The target is an AlpA family phage regulatory protein from Balneolaceae, or possibly one domain of it.

Target sequence: MSNLNIIRIQDLADRLSVSRQTIWRLSKTDPNFPPKVRLTGQCVGFREQQVESWLESKTEAETEEVAA

Starting antibody Fv, with its heavy chain (HC) and light chain (LC) each numbered sequentially: VH: EVQLVESGGGLVQPGGSLRLSCAASGFTIGSYIMHWVRQAPGKGLEWIGEIDSGYSKINVHEKFKDRFTISVDKAKNSAYLQMNSLRAEDTAVYYCTRGPGKDLDDPGGLVWGQGTLVTVSS VL: DIQLTQSPSSLSASVGDRVTITCRASESIIEIGVNALQWYQQKPGKAPKLLIYAASSLESGVPSRFSGSGSGTDFTLTISSLQPEDFATYYCQQDKSYSTFGQGTKLEIK

Predicted complex (target, then binder):
Amino acid sequence: MSNLNIIRIQDLADRLSVSRQTIWRLSKTDPNFPPKVRLTGQCVGFREQQVESWLESKTEAETEEVAA
Amino acid sequence: EVQLVESGGGLVQPGGSLRLSCAASGFTIGSYIMHWVRQAPGKGLEWIGEIDSGYSKINVHEKFKDRFTISVDKAKNSAYLQMNSLRAEDTAVYYCTRGPGKDLDDPGGLVWGQGTLVTVSS
Amino acid sequence: DIQLTQSPSSLSASVGDRVTITCRASESIIEIGVNALQWYQQKPGKAPKLLIYAASSLESGVPSRFSGSGSGTDFTLTISSLQPEDFATYYCQQDKSYSTFGQGTKLEIK
């Protein structure tokens, strides 16, 4: 059975050290930001695995060319 | 219909106190960060502070911390700004506005009240 | 406090003109690649109206003649062809750290 952890919106904000306003902006402007999951009316969050994948997509790794 | 209505403004003498109310309708105030912003006549917007009553977090700008307090009464679905030791420079229109909620459906900065005027004068 | 300085403080322009207003933050207001910068319009006796969020994203129902640009510390609001209803005061606002507003730019008819 897979682990189905849901990260609540304020918890994600806390983990990223940003405000809920920034989570909202990310949700509107970043096409790769995880889709929200609504379990009940006010129980809204994100799948932990999708957050991890999104955060990995933000990892800087590929543009460190030495200038010629 | 989502709406904010400020009230409690009026004429007050220097050194006096006033409590402003921000009544919310169409949403549950405890699910959102609420802000107070003021504007002196002919001047710009000035942020006073915020309250996230769902997480018991209050932030008031250092300029106002010793004289102004922010609270929420969830039963009345209202936010409050308590202003003490009022000065002439506190004369302004006071707005409440709704910030981000718990569910990302409603963005911040779209919902404002009409404002309530506070005049501090002898 | 993150301070926002707008330029100019006021300007006069004619209907049809292209208008540019700048906002400079005292430090970077980027969070995870997104700018915590909004633009508001305010008409006399009215509450502010949100035009642009995240520096460049146009709020629903705002005319496409409004646009925002910039990143980090330097931001610009542009009105491509001024209309009679655009004469107002414009504010930038940051919410990376608490909230602060620029001092405002009053746009008047020439």

All structures and outcomes here come from prediction, and no affinity has been measured.

The first round substitutes D to G at HC positions 52 and 103. HC D52, in CDR-H2, forms a salt bridge with the target's R20, while HC D103, in CDR-H3, pairs with R38, rests against V44 and hydrogen bonds through its backbone to K36. The variant performs on a par with the starting design, which remains the baseline. Both salt bridges disappear, but HC G103 makes backbone hydrogen bonds to K36, R38 and Q42, and HC S53 picks up R20. These replacements may offset the lost charge pairs.

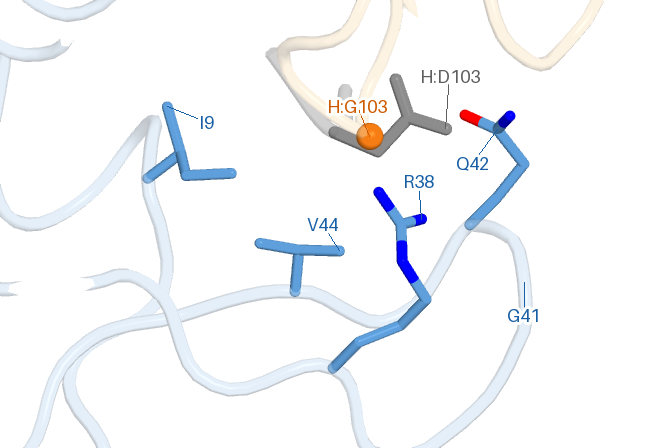
D to G at HC 103 near target R38, Q42 and V44, with the old side chain gray, the new one orange and target residues blue. Dashes in these pictures mark polar contacts in a single prediction; the text goes by what most predictions agree on, which may be fewer bonds.

Round two combines S to M at HC 31, D to E at HC 52 and E to S at LC 31. HC S31 hydrogen bonds to target Q42, HC D52 pairs with R20, and LC E31 lies against V18 and T22, hydrogen bonding to the latter. The design underperforms the baseline in silico by a wide margin. Its placement on the target is too uncertain to read contacts from, so the cause remains open.

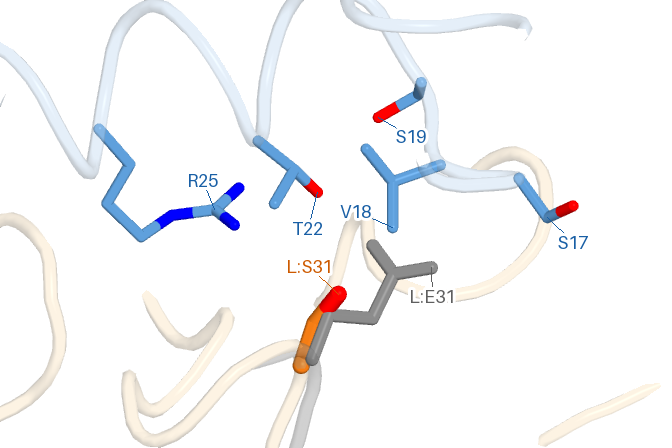
E to S at LC 31 near target V18, S19 and T22.

Round three introduces L to P at HC 104, P to K at HC 107 and V to L at LC 34. HC L104 sits among the target's hydrophobic I9, I23, W24 and F46, HC P107 leans on W24, and LC V34 touches L26. Performance is essentially unchanged, and the baseline stays. HC P104 shifts toward K36 and V44, retains F46 and gains a backbone hydrogen bond to S27. HC K107 still meets W24, and LC L34 adds R25. The packing appears to be redistributed without net gain.

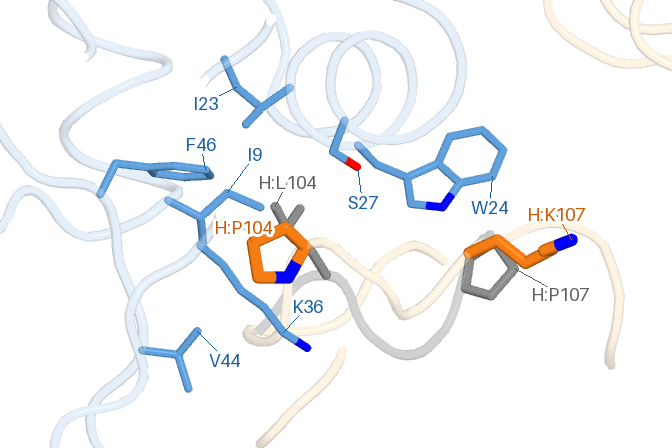
L to P at HC 104 and P to K at HC 107 near target I9, W24 and F46.

Round four tests only P to I at HC 107, where the proline contacts target W24. The result is comparable to the baseline and is not adopted. Isoleucine meets the same ring, as lysine did, suggesting that several side chains can supply the aliphatic surface needed here.

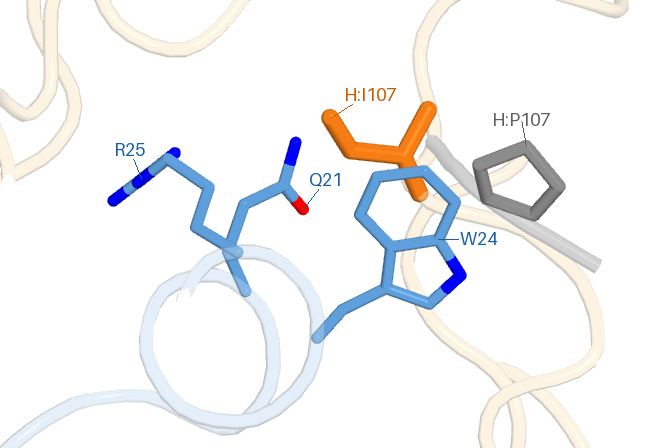
P to I at HC 107 near target Q21, W24 and R25.

In round five, the sole substitution is G to I at HC 108, a CDR-H3 position with no persistent target contact. This design outperforms the baseline in silico and replaces it. The isoleucine lies against Q21 and W24, which share one face of a target helix, and backbone hydrogen bonds form from HC L104 to K28 and from HC D106 to W24. The branched side chain probably covers previously unused surface, and may also steady a loop that glycine left flexible.

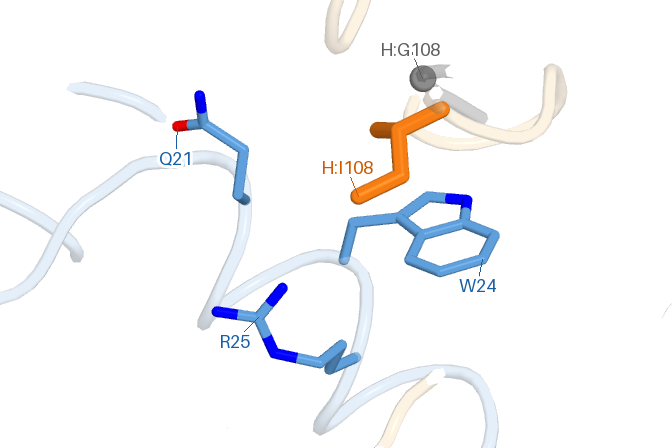
G to I at HC 108 near target Q21, W24 and R25.

Round six alters CDR-H2, with Y to E at HC 55 and K to R at HC 57. The tyrosine touches target Q10, and the lysine forms a salt bridge with D14. Together the substitutions outperform the baseline in silico, and both are carried forward. HC E55 retains Q10, while HC R57 keeps the bridge and also contacts Q10. Arginine's broad guanidinium group may suit these neighbors on the target helix, although its contribution cannot be separated from the glutamate's.

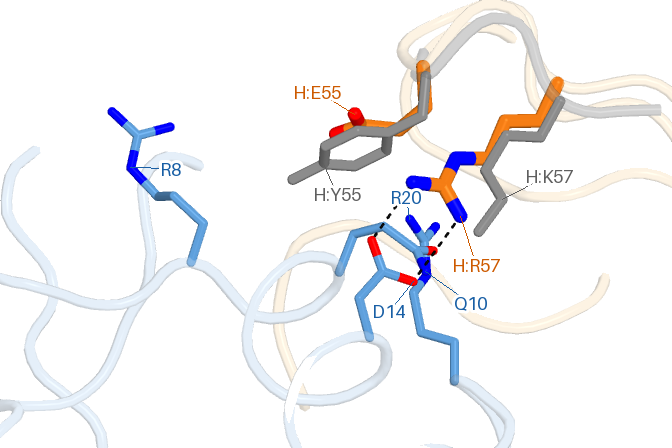
Y to E at HC 55 and K to R at HC 57 near target Q10, D14 and R20.

Round seven pairs K to W at HC 102 with D to I at HC 103. The lysine only grazes target I9, R20, Q42 and V44, whereas the aspartate engages R38 and V44. The pair underperforms in silico and is discarded. Neither new side chain packs firmly, and the R38 salt bridge goes, along with backbone hydrogen bonds from HC P100 to R20 and HC D106 to W24. Since that bridge was dispensable in round one, disturbance of the loop by the bulkier residues is the likelier explanation.

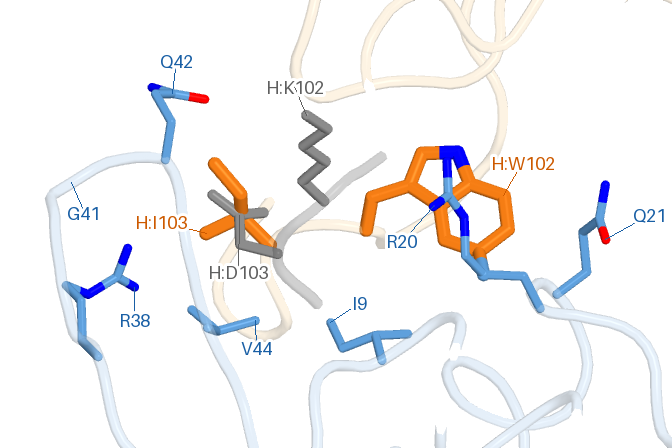
K to W at HC 102 and D to I at HC 103 near target R20, R38 and V44.

Round eight makes the substitution I to G at HC 108, removing the side chain that covers target Q21 and W24. In silico, the reversion underperforms the baseline, so isoleucine stays. Glycine holds no lasting contact, and HC D106 loses its backbone hydrogen bond to W24. This mirrors round five and supports a role for the isoleucine in both packing and loop positioning.

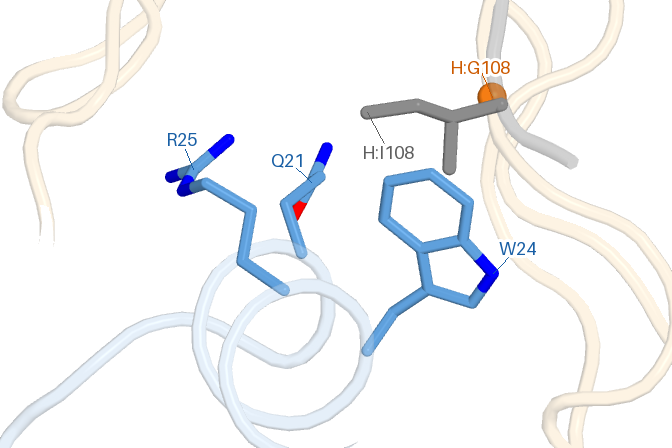
I to G at HC 108 near target Q21, W24 and R25.

Round nine brings G to N at HC 109, I to W at LC 32 and D to E at LC 95. HC G109 has no regular target partner. LC I32, in CDR-L1, contacts L16, V18, L26 and W54, and LC D95, in CDR-L3, touches Q21 and pairs with R25. The combination outperforms the baseline in silico and takes its place. LC W32 gives up V18 but extends to L55 and K58, hydrogen bonding to the backbone of L16 and, through its own backbone, to K58. LC E95 preserves the aspartate's contacts, and HC N109 adds none. The indole, a large hydrophobic ring with a hydrogen bond donor, is the most plausible contributor, though it is not tested alone.

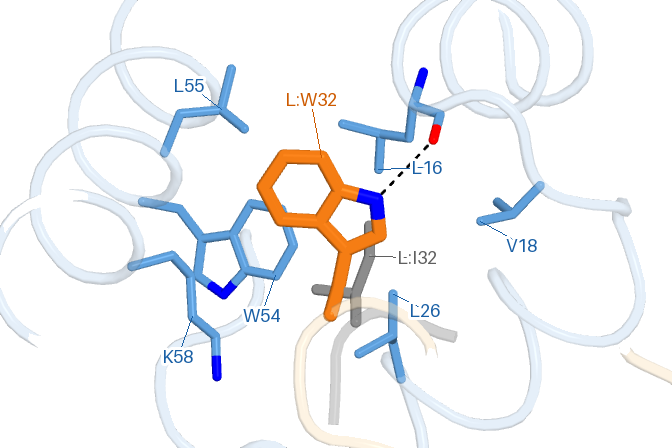
I to W at LC 32 near target L16, L26, W54, L55 and K58.

Round ten substitutes R to S at HC 57, which engages target Q10 and D14, and V to G at LC 34, which lies against R25 and L26. The variant underperforms in silico, leaving the baseline intact. Serine loses both partners, and glycine merely brushes L26. Both replacements seem too short to reach the target well, and either could account for the decline.

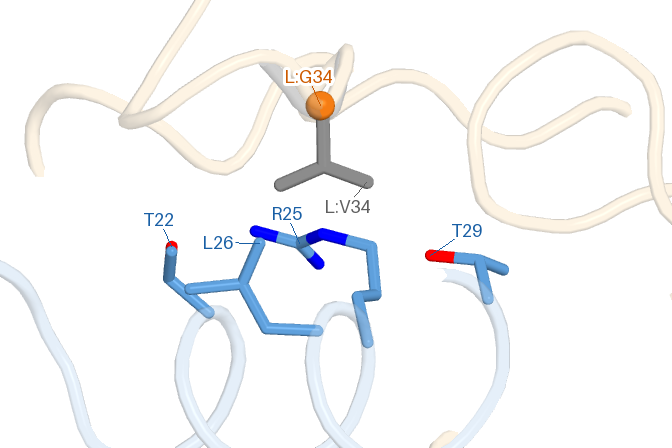
V to G at LC 34 near target R25 and L26.

In round eleven, L to V at HC 104 accompanies V to P at LC 34. The leucine contacts target I9, W24 and F46, with a backbone hydrogen bond to K28, and the valine touches R25 and L26. This pair markedly underperforms the baseline in silico and is dropped. HC V104 keeps I9 and F46, and LC P34 keeps both partners, so local contacts explain little. However, hydrogen bonds from LC W32 to L16 and from LC Q38 to R25 vanish, hinting that proline may distort CDR-L1.

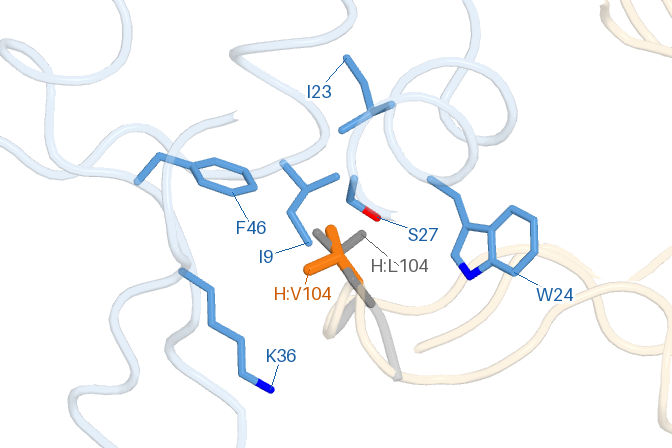
L to V at HC 104 near target I9, W24 and F46.

Round twelve tries I to F at HC 33, a CDR-H1 residue against target R20, and D to Y at HC 103, the partner of R38. The design is level with the baseline, which is retained. HC F33 still meets R20, while HC Y103 trades the salt bridge for packing against Q42 and V44 and a backbone hydrogen bond to K36. As in round one, other interactions appear able to stand in for this charge.

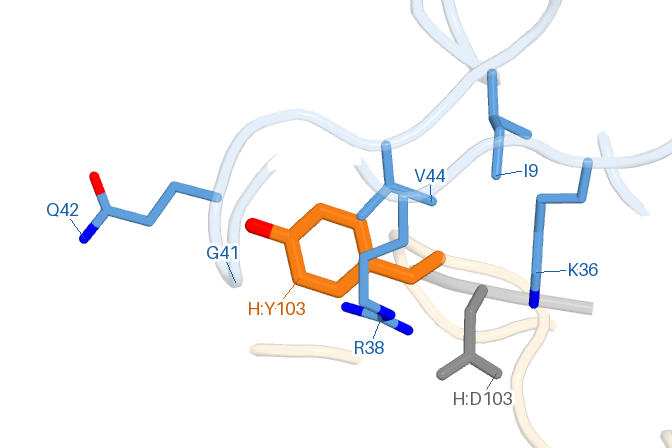
D to Y at HC 103 near target K36, R38, Q42 and V44.

Round thirteen combines P to Y at HC 100 with I to V at HC 108. The proline touches target R20 and Q21 and hydrogen bonds to R20 through its backbone, and the isoleucine covers Q21 and W24. The variant underperforms in silico and is set aside. HC Y100 contacts Q21 and W24, both HC 100 and HC G101 lose their backbone bonds to R20, and HC V108 reaches only W24. Tyrosine may push the loop away from R20, while valine offers less surface.

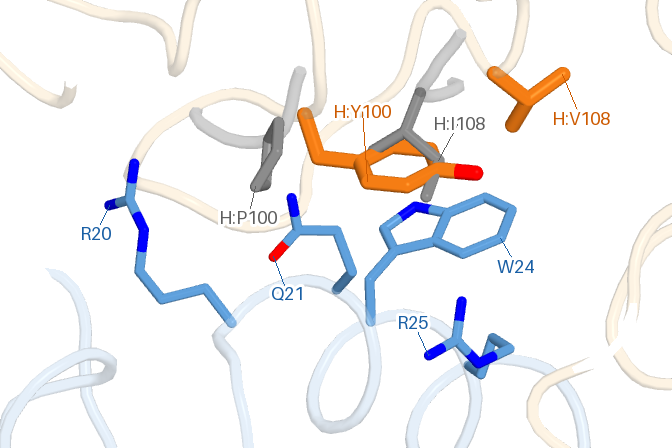
P to Y at HC 100 and I to V at HC 108 near target R20, Q21 and W24.

Round fourteen introduces L to E at HC 104, S to T at LC 57 and E to R at LC 95. The leucine occupies the target's I9, W24 and F46 patch, the serine skims T29, and the glutamate touches Q21 and pairs with R25. The design underperforms severely in silico and is not kept. HC E104 leaves the patch and only grazes K36, LC T57 changes little, and LC R95 hydrogen bonds to Q21 but loses R25. A carboxylate is costly to bury among hydrophobic residues, and arginine should repel R25, so both mismatches may contribute.

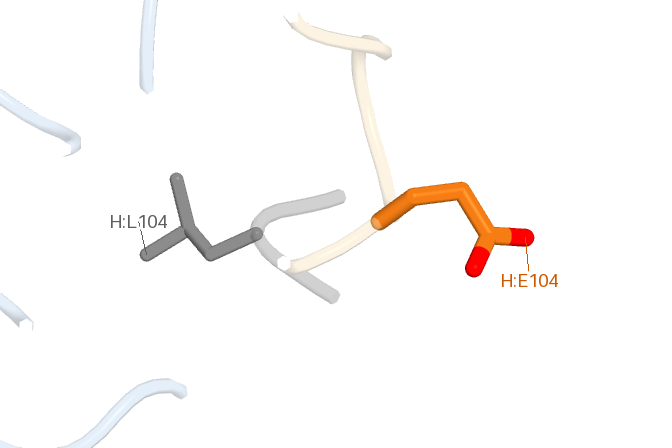
L to E at HC 104, with the old binder overlaid on the new pose and no target residue near enough to draw.

Round fifteen makes the substitutions P to A at HC 100, which engages target R20 and Q21, and K to P at HC 102, which lies loosely near I9, R20, Q42 and V44. The pair outperforms the baseline in silico and is adopted. HC A100 still touches R20 and Q21, but its backbone hydrogen bond moves to Q21, and HC P102 settles against Q42. HC N109 and LC E95 also hydrogen bond to Q21, and HC I108 reaches R25. Exchanging the proline's position plausibly reshapes the loop around Q21, though neither substitution can be credited alone.

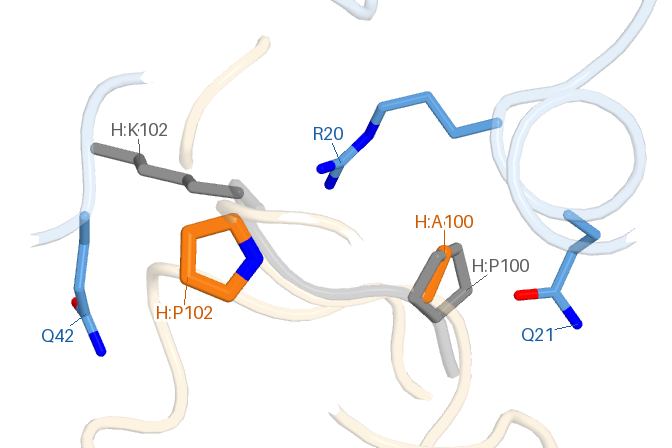
P to A at HC 100 and K to P at HC 102 near target R20, Q21 and Q42.

Round sixteen applies R to L at HC 57, I to Y at HC 108 and W to L at LC 32. The arginine engages target Q10 and D14, the isoleucine covers Q21, W24 and R25, and the tryptophan spans L16, L26, W54, L55 and K58. In silico, the variant underperforms the baseline by far. HC L57 loses its partners, and LC L32 regains V18 but no longer reaches W54 or L55. HC Y108 hydrogen bonds to Q21, while HC A100, HC N109 and LC E95 cease to do so. The decline probably reflects losses at several sites.

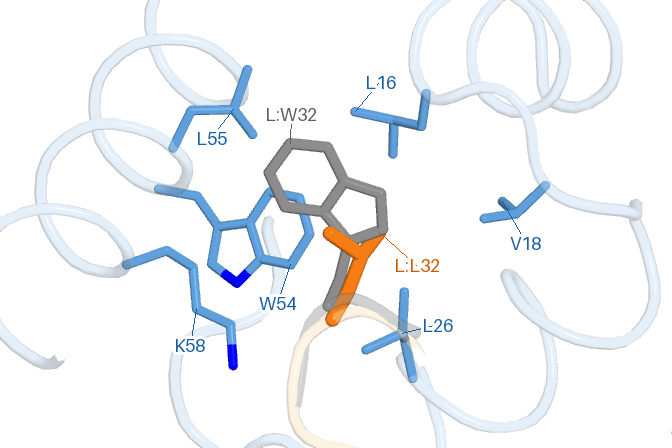
W to L at LC 32 near target L16, V18, L26 and W54.

The best design is therefore that of round fifteen, which far outperforms the start in silico and has a confidently predicted interface. It carries HC E55, R57, A100, P102, I108 and N109, with LC W32 and E95.

Final sequence: VH: EVQLVESGGGLVQPGGSLRLSCAASGFTIGSYIMHWVRQAPGKGLEWIGEIDSGESRINVHEKFKDRFTISVDKAKNSAYLQMNSLRAEDTAVYYCTRGAGPDLDDPINLVWGQGTLVTVSS VL: DIQLTQSPSSLSASVGDRVTITCRASESIIEWGVNALQWYQQKPGKAPKLLIYAASSLESGVPSRFSGSGSGTDFTLTISSLQPEDFATYYCQQEKSYSTFGQGTKLEIK

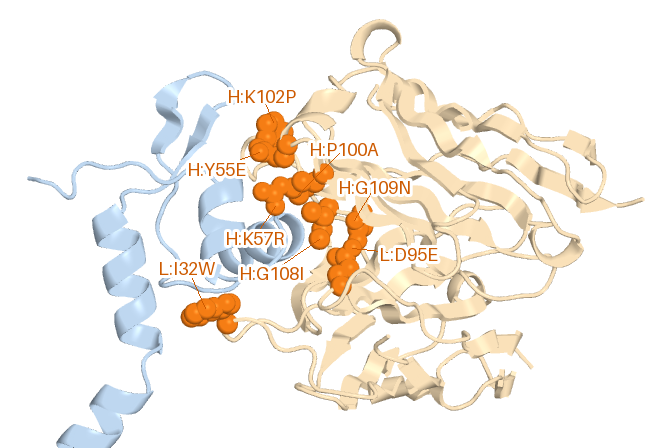
The final complex, with the target pale blue, the binder pale orange and side chains differing from the start shown as orange spheres.

The predictions favor a binder that grips the target helix from R20 to K28 and covers the hydrophobic patches beside it. The clearest preference, and the only one isolated by single substitutions, is isoleucine over glycine at HC 108, against Q21 and W24. Evidence from combined substitutions supports tryptophan at LC 32 for the L16, L26 and W54 patch, leucine at HC 104 for I9 and F46, and an aliphatic side chain at LC 34 for L26. It also favors arginine at HC 57 opposite D14, an acid at LC 95 opposite R25, and compact residues at HC 100 and 102 that permit hydrogen bonding around Q21. HC 107 is permissive, and the salt bridges from HC 52 and 103 appear replaceable. The changes to avoid, each seen only in combination, are charge at HC 104, a positive residue facing R25, large aromatics at HC 100 or 102, glycine or proline at LC 34, and loss of the basic side chain at HC 57.